# Fitting a minibinder to a putative oxidoreductase

How can a small protein cover greasy side chains while also satisfying the backbone groups and charges beside them? That is the problem posed by this site on a putative oxidoreductase from Enterobacteriaceae. Burying nonpolar surface is generally favorable, but a polar group that loses its water needs a new partner.

The target sequence is: MNRFIMANSQQCLGCHACEVACVMAHNDERHVLTPQRYQPRITVIKHQYQRSAVTCHHCEDAPCARSCPNGAIAHINDSVQVNAQKCIGCKSCVVACPFGTMQMILTPVASNQFKASAHKCDLCQGRENGPACVENCPADALQLITEASLTRLAKTRRLRTARQEIRPWHTVDTERSGATRSKVERMQATPPRGEPDKLAIEARKTTFEEIYLPFRTSAGGA

The starting binder, with 65 residues in three helices, is: QSFLEEMMKRYREQYEDFPGDKASEIRDGIIQALKKLEKKNPGKPDDFEEILEEIKRVILEIQAQ

Computed backbone of the complex, before any changes:
């Protein structure tokens, strides 16, 4: 299963540190960078009250790879990668990407000559500390997601779904940040023998925000 | 146009005031730090490492409040 960078819009502060880190990690030259060479593969988007970094999802059935007429986009090392040497600059992959994370950039190839090539996140392949955007996010709003990460998320989501179907009595006292706790929550320390202790499971894993913020999951699943 | 000017433009365009989320403090703090970097190194090429570290410093200070 392919890996990808997931953004948590609830934690993102819109500081653009991820963009700068991305450009630094992909600049193999020790030359001074110019605005023209500022081509991050992750982009901070802000609209009204929302702030999020947007980048490639490394899709399992990648529309960008299917659209490529010259085999320049392929699945390599649990990711979707671009071979710029095979890219003909046709822009089919830009149109095909449902997330808007594929770009076409111009790179110099000779004096006054440029080549257009597909440009997207490559998960910082070969970098010792992993994706630079993840490493340098001061709000911890970015994560590298693997198959194991998705398995853990799915288990967490199933638990939350089960709680919502039995939670009528839990909603009588919903404020965990206060000193007052429901009688049921206090009883959870020693669950009855032979009965599933769904509230003890929820209490161990939950803050007020986890119970009442269904849109704050790391998977963006609301 | 320098990289710092482009960054400051992005910060001005992308923040809206949100009650209780410190958006204005973050925007103003980062712009002020970038202006200070520009003044400290006039006519020098942009240094992404300094820019990155200043952005992170401002955020960590605001989060520590």
């Amino acid at each position: 299963m392919n890996r990808f960078i997931m953004a948590n819009s609830q934690q993102c502060l819109g500081c653009h540190a991820c963009e700068v880190a991305c450009v630094m990690a992909h600049n193999d030259e020790r030359h001074v960078l110019t605005p023209q060479r500022y081509q991050p593969r992750i982009t901070v988007i802000k609209h009204q009250y929302q702030r999020s970094a947007v980048t490639c999802h490394h899709c399992e059935d990648a529309p960008c790879a299917r659209s490529c007429p010259n085999g320049a986009i392929a699945h390599i090392n649990d990711s979707v990668q671009v071979n710029a040497q095979k890219c003909i600059g046709c822009k089919s992959c830009v149109v095909a990407c449902p997330f808007g994370t594929m770009q076409m950039i111009l790179t110099p190839v000779a004096s006054n000559q440029f080549k257009a090539s597909a440009h997207k996140c490559d998960l910082c392949q070969g970098r010792e500390n992993g994706p630079a955007c993840v490493e340098n996010c001061p709000a911890d709003a970015l994560q590298l997601i693997t198959e194991a990460s998705l398995t853990r998320l799915a288990k967490t989501r199933r638990l939350r779904t089960a709680r919502q179907e039995i939670r009528p009595w839990h909603t009588v006292d919903t404020e965990r940040s206060g000193a007052t706790r429901s009688k049921v929550e206090r009883m959870q320390a020693t669950p009855p023998r032979g009965e599933p202790d769904k509230l003890a499971i929820e209490a161990r894993k939950t803050t007020f925000e986890e119970i009442y913020l269904p849109f704050r999951t790391s998977a963006g699943g609301a | 146009q320098s990289f710092l000017e482009e960054m400051m433009k992005r910060y001005r365009e992308q923040y809206e005031d949100f009650p209780g989320d410190k958006a204005s403090e973050i925007r103003d703090g980062i712009i002020q730090a970038l202006k200070k970097l520009e003044k400290k190194n006039p006519g020098k090429p942009d240094d992404f490492e300094e820019i990155l570290e200043e952005i992170k410093r401002v955020i960590l200070e605001i989060q520590a409040q």

Every structure and outcome here comes from computation, not from measured binding. Each design is compared with the baseline, the best design so far, and its mutations carry forward only if it ranks better.

## The central patch and its flanking loops

Binder Ile55, in helix 3, rests against target Cys15 and Ala17. What does Ile55Phe do? It is predicted to be harmful. The model cannot place this binder reliably, and one possible reason is that the ring needs more room than this spot offers.

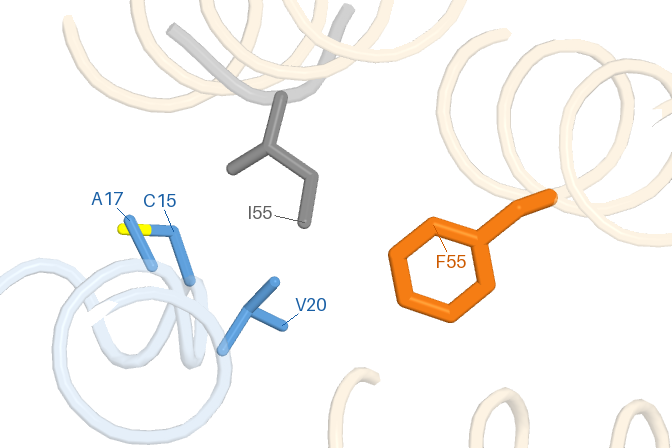
Ile55Phe is shown near target Cys15, Ala17 and Val20, with the old side chain gray, the new one orange and the target's residues blue. These views use one predicted model apiece and draw its polar contacts as dashes; only those that persist from model to model count as bonds in the text.

Binder Tyr11 touches target Cys15 and His16 and hydrogen-bonds to the Cys15 backbone, while binder Glu16 bonds to the backbone of target Gln48. How do Tyr11Phe and Glu16Asn fare together? The design ranks worse, with no dependable bound structure. Removing the tyrosine hydroxyl may cost a hydrogen bond, though either mutation could be responsible.

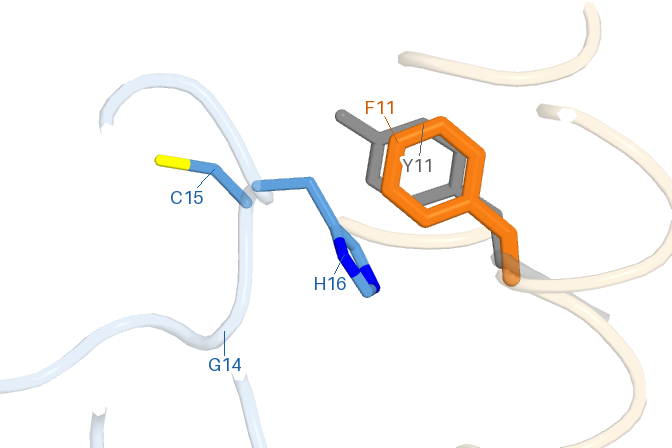
Tyr11Phe appears beside target Gly14, Cys15 and His16.

In helix 3, binder Phe48 covers target Val20, Val23, Met24, Leu33 and Tyr38, and binder Leu52 meets target Ala17, Val20, Ala21, Met24 and Asn136. What follows from Phe48Tyr with Leu52Met? The pair is predicted to diminish binding. The placement is uncertain, so a buried hydroxyl and a more flexible chain both remain possible causes.

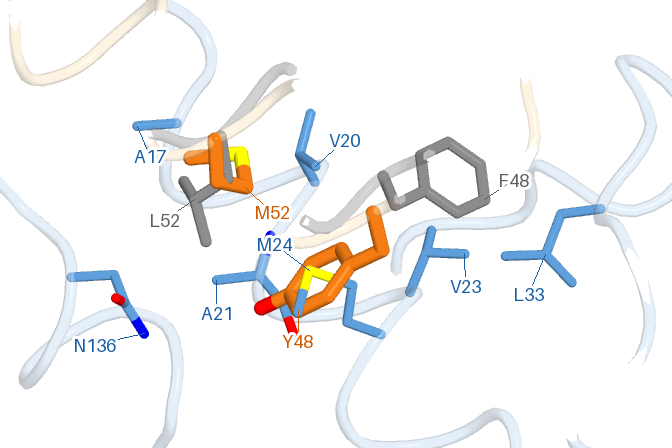
Phe48Tyr and Leu52Met are overlaid on the baseline near target Val20, Met24 and Leu33.

What if Glu16Ile alone replaces the binder loop residue that bonds to target Gln48? By the model, this design is less likely to bind. No clear arrangement emerges, but a branched, nonpolar side chain plausibly suits these polar surroundings poorly.

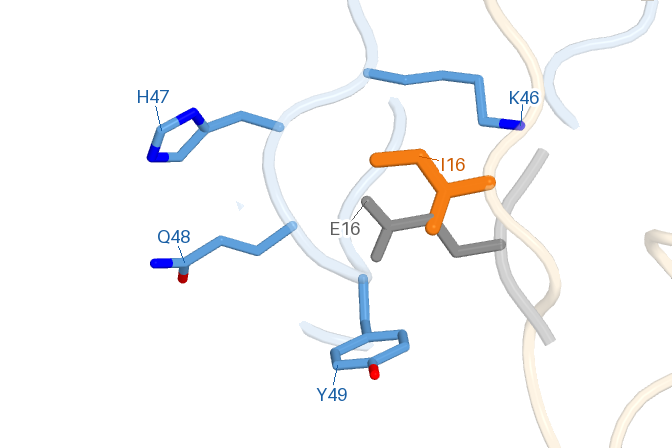
Glu16Ile is drawn with target Lys46, Gln48 and Tyr49.

Binder Ile59, late in helix 3, sits among target Leu13, Cys15 and Pro138. How does Ile59Met compare? It is predicted to be deleterious, leaving the complex poorly defined. Both residues are nonpolar, so isoleucine's compact, branched shape may be what matters.

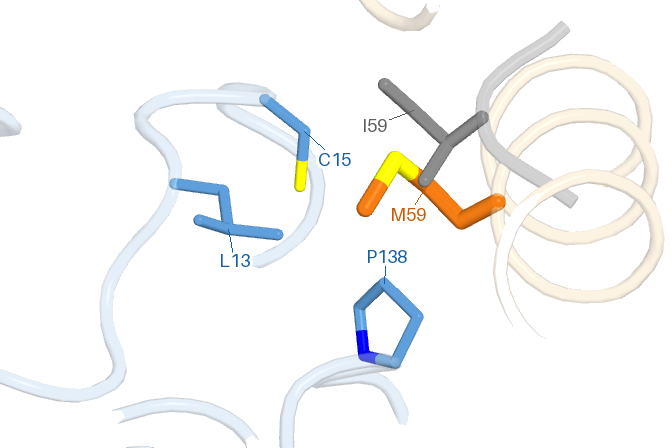
Ile59Met is shown with target Leu13, Cys15 and Pro138.

Binder Leu52 faces the target helix bearing Ala17, Ala21 and Met24. What happens with Leu52Tyr? The design ranks worse and has no trustworthy placement. A long aromatic side chain probably fits badly where two helices approach so closely.

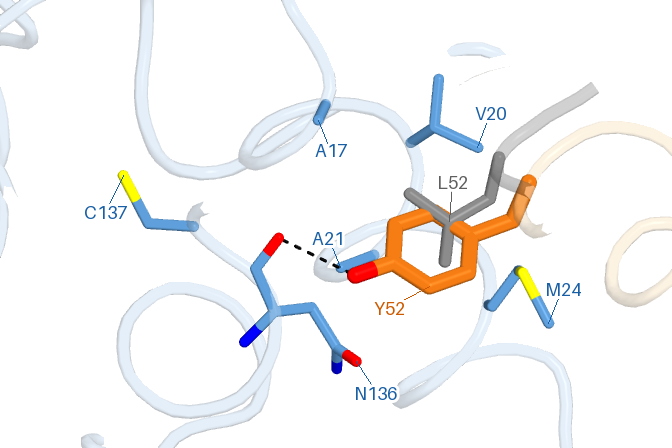
Leu52Tyr appears among target Ala17, Ala21, Met24 and Asn136.

Binder Phe3, in helix 1, leans on target Val20 and Tyr38. What if Phe3Met accompanies Leu52Ala, which shortens that same helix-facing leucine? The combination is predicted to be harmful. Its contacts cannot be read reliably, and lost nonpolar packing at either position could explain the result.

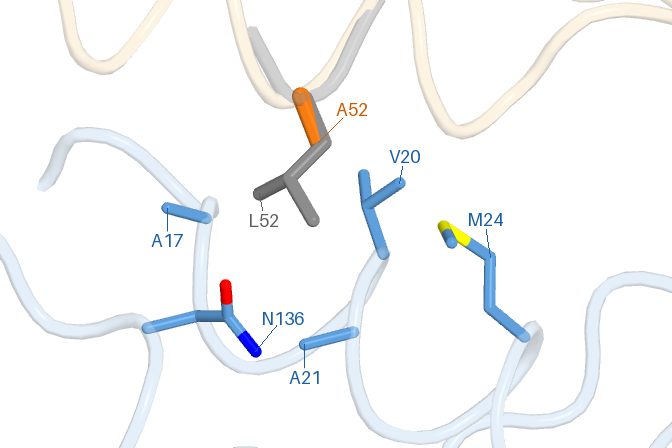
Leu52Ala is overlaid on the baseline near target Ala17, Val20 and Met24.

Binder Gln1 only grazes target Pro35. How does Gln1Ile fare alongside Glu16Gln, which takes the charge off the partner of target Gln48? The pair is predicted to be neutral, so the baseline stays. Binder Ile1 now rests on target Pro35, binder Gln16 has no lasting contact, and binder Arg10 loses its salt bridge to target Glu19. Gains and losses may cancel, or these contacts may matter little.

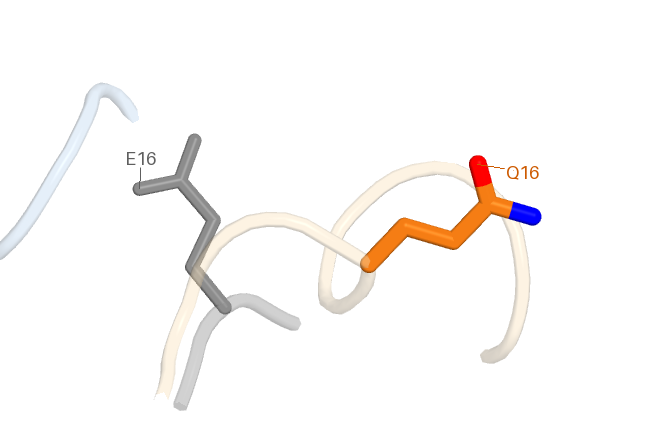
Glu16Gln is shown with no target residue close enough to draw.

What does Leu52Gln, with a side chain of similar size, do where leucine touches target Val20, Ala21 and Met24? It is predicted to diminish binding. The model settles on no reliable complex, perhaps because an amide gives up water here without finding enough hydrogen-bond partners.

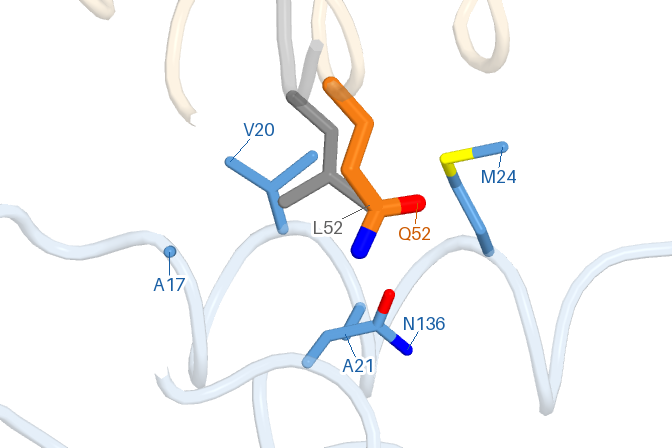
Leu52Gln is drawn with target Val20, Ala21, Met24 and Asn136.

From helix 2, binder Ile30 contacts target Cys15. What is the effect of Ile30Lys? The design ranks worse, and its position on the target is unclear. The cost of burying a charge is a likely explanation.

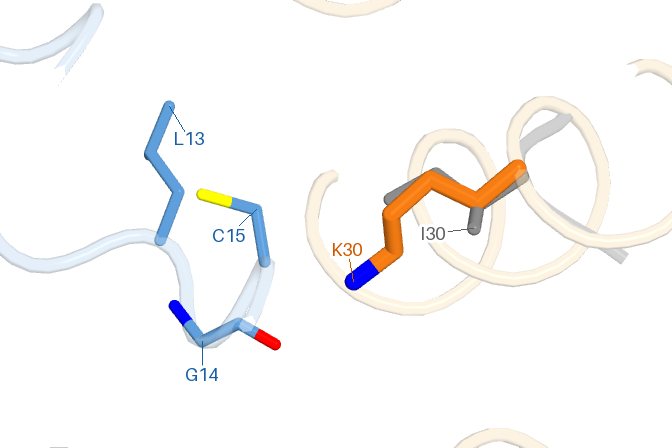
Ile30Lys appears near target Leu13, Gly14 and Cys15.

## The rim and the polar contacts

Binder Pro45, in a loop, has no persistent target contact, whereas binder Phe3 meets target Val20 and Tyr38. What comes of Phe3Ser with Pro45Arg? Together they are predicted to be deleterious. With no dependable structure, the loss of aromatic packing cannot be separated from a possible loosening of the loop.

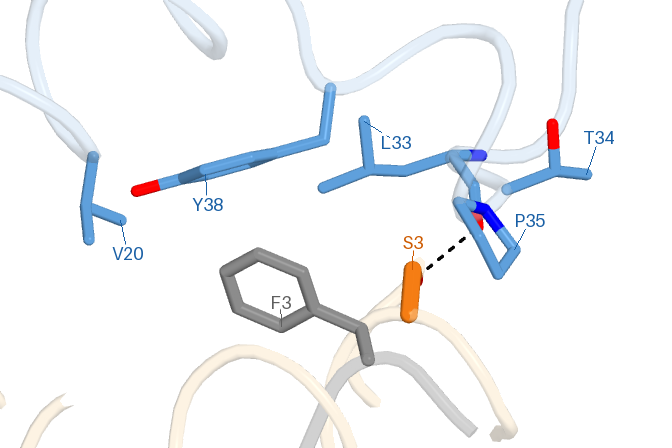
Phe3Ser is shown with target Val20, Leu33 and Tyr38.

Binder Gln63, at the end of helix 3, brushes target Leu13, Pro138 and Ala139. What if Gln63Glu joins Glu16Lys, a charge reversal beside target Gln48? The model finds this design less likely to bind and cannot position it firmly. Either new charge might be unwelcome, and the contacts do not say which.

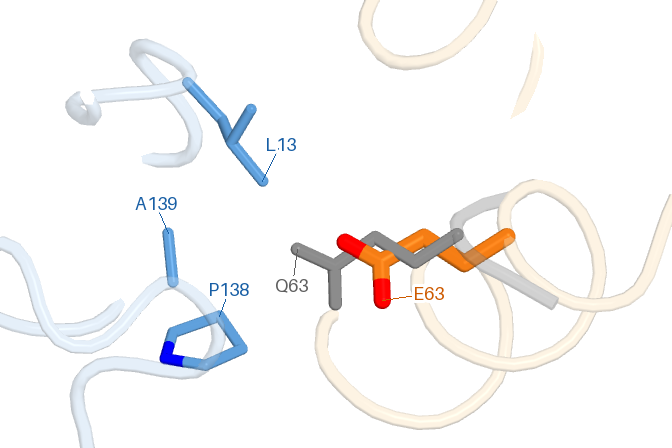
Gln63Glu appears beside target Leu13, Pro138 and Ala139.

Binder Arg10 pairs with target Glu19 and touches target His16 and Tyr38, while binder Tyr11 bonds to the backbone of target Cys15. How do Arg10Leu and Tyr11Arg fare? They rank worse, without a well-defined complex. The pair removes both a salt-bridging group and a hydrogen-bonding ring, and either loss may contribute.

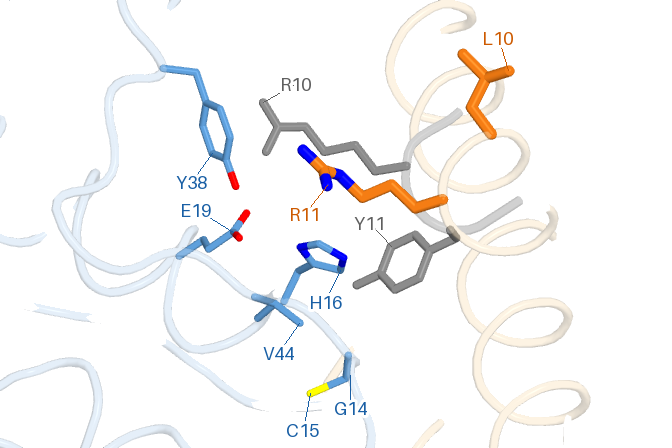
Arg10Leu and Tyr11Arg are overlaid on the baseline near target Cys15, His16 and Glu19.

## Around target Leu33 and the basic patch

The baseline is still the starting binder, with Phe48 spread across target Val20, Val23, Met24, Leu33 and Tyr38. What does Phe48Ala do? It ranks far better and becomes the baseline. Binder Ala48 keeps only target Met24 and Leu33, but binder Asp46 gains a backbone-to-backbone hydrogen bond with target Leu33, and binder Phe3 reaches target Leu33 and Thr34. The salt bridge from binder Arg10 to target Glu19 disappears.

The ring may have been holding the neighboring binder loop away from the target. A residue with many contacts can still obstruct a better overall fit.

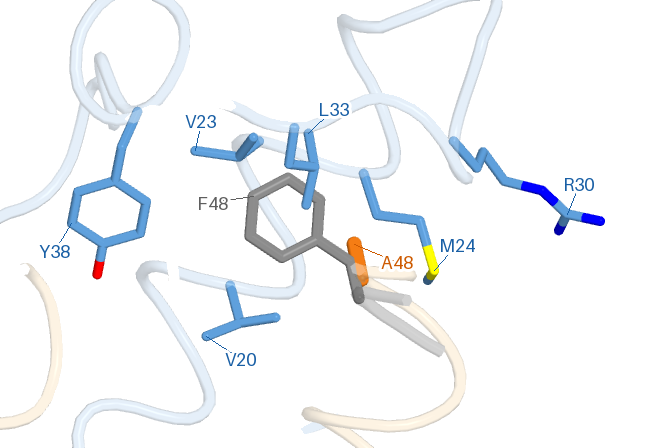
Phe48Ala is drawn with target Val20, Met24, Leu33 and Tyr38.

Binder Phe18, in a loop, lies against target Gln48 and Tyr49, and binder Ala48 touches target Met24 and Leu33. What happens with Phe18Asp and Ala48Leu? The pair is predicted to boost binding and carries forward.

Binder Asp18 forms salt bridges with target Lys46 and Arg51 while staying against Tyr49. Binder Leu48 adds target Val20, Val23 and Arg30 to its contacts, though the backbone bond to target Leu33 is lost. Charge pairing is a plausible source of the gain, but neither mutation is tested alone.

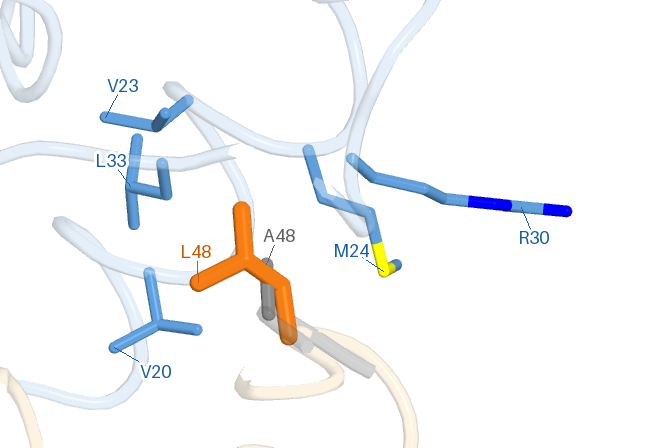
Ala48Leu appears among target Val20, Val23, Met24, Arg30 and Leu33.

Binder Asp46 now skims target Arg30 and His31. What if Asp46Val comes with Leu48Ala, trimming the side chain that reaches target Val20, Val23 and Arg30? This is predicted to be beneficial and gives a new baseline. Binder Ala48 makes a backbone-to-backbone hydrogen bond with target His31, while binder Val46 only lightly meets target His31, Val32 and Leu33. A small residue again seems to let the backbones approach, although valine may share the credit.

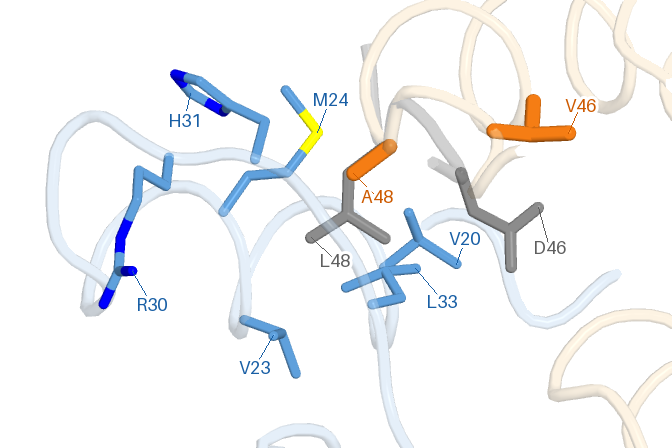
Leu48Ala and Asp46Val are shown near target Met24, His31 and Leu33.

Binder Ile30 contacts target Cys15, and binder Ile51, in helix 3, scarcely reaches target Leu33. How do Ile30Leu and Ile51Phe compare with the baseline? They are predicted to be helpful, and both are kept. Binder Leu30 preserves its contact, binder Phe51 lies against target Val20 and Leu33, and the backbone of binder Val46 bonds to that of target Leu33. The ring may fill space left beside binder Ala48, though its effect is not isolated.

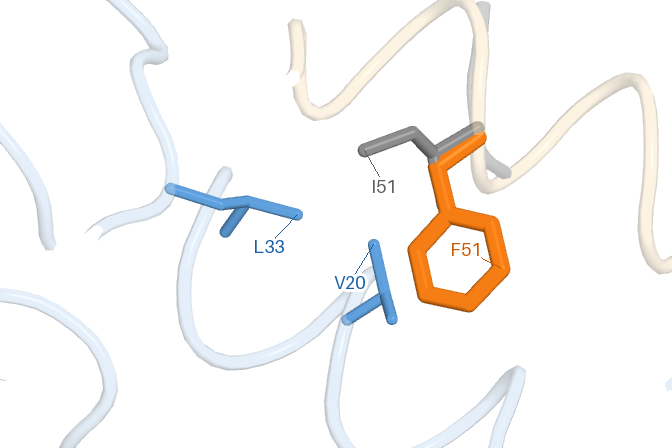
Ile51Phe is drawn with target Val20 and Leu33.

## The whole interface

That last design is the best overall and ranks far better than the start. It carries Phe18Asp, Ile30Leu, Asp46Val, Phe48Ala and Ile51Phe.

Its sequence is: QSFLEEMMKRYREQYEDDPGDKASEIRDGLIQALKKLEKKNPGKPVDAEEFLEEIKRVILEIQAQ

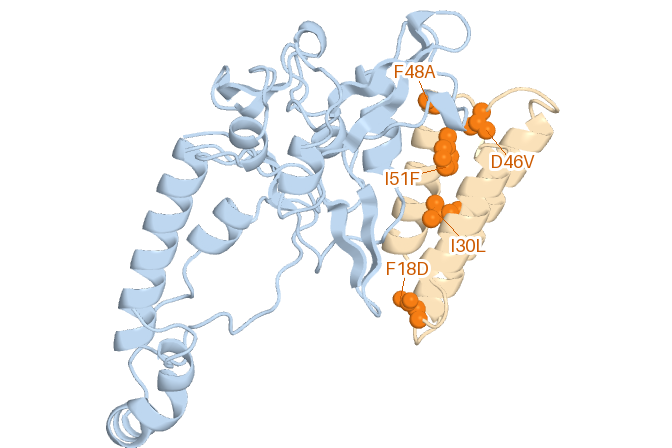
The final complex shows the target in pale blue and the binder in pale orange, with side chains that differ from the start as orange spheres.

The predictions favor an aliphatic center, with binder Leu52, Ile55 and Ile59, plus leucine or isoleucine at position 30, covering the target around Leu13, Cys15, Ala17 and Met24. Beside it, binder Tyr11 and Tyr15 hydrogen-bond to the exposed backbone of target residues 13 to 15.

The clearest single gain comes from alanine in place of phenylalanine at binder position 48, where the best design meets target His31 and Leu33 backbone to backbone through Ala48 and Val46. On the evidence of paired mutations, the predictions also favor an aromatic ring at binder position 51 and an acid at position 18, facing target Lys46 and Arg51. They argue against rings at binder positions 52 and 55, methionine at 59, isoleucine at 16, and polar or charged side chains at 30 and 52.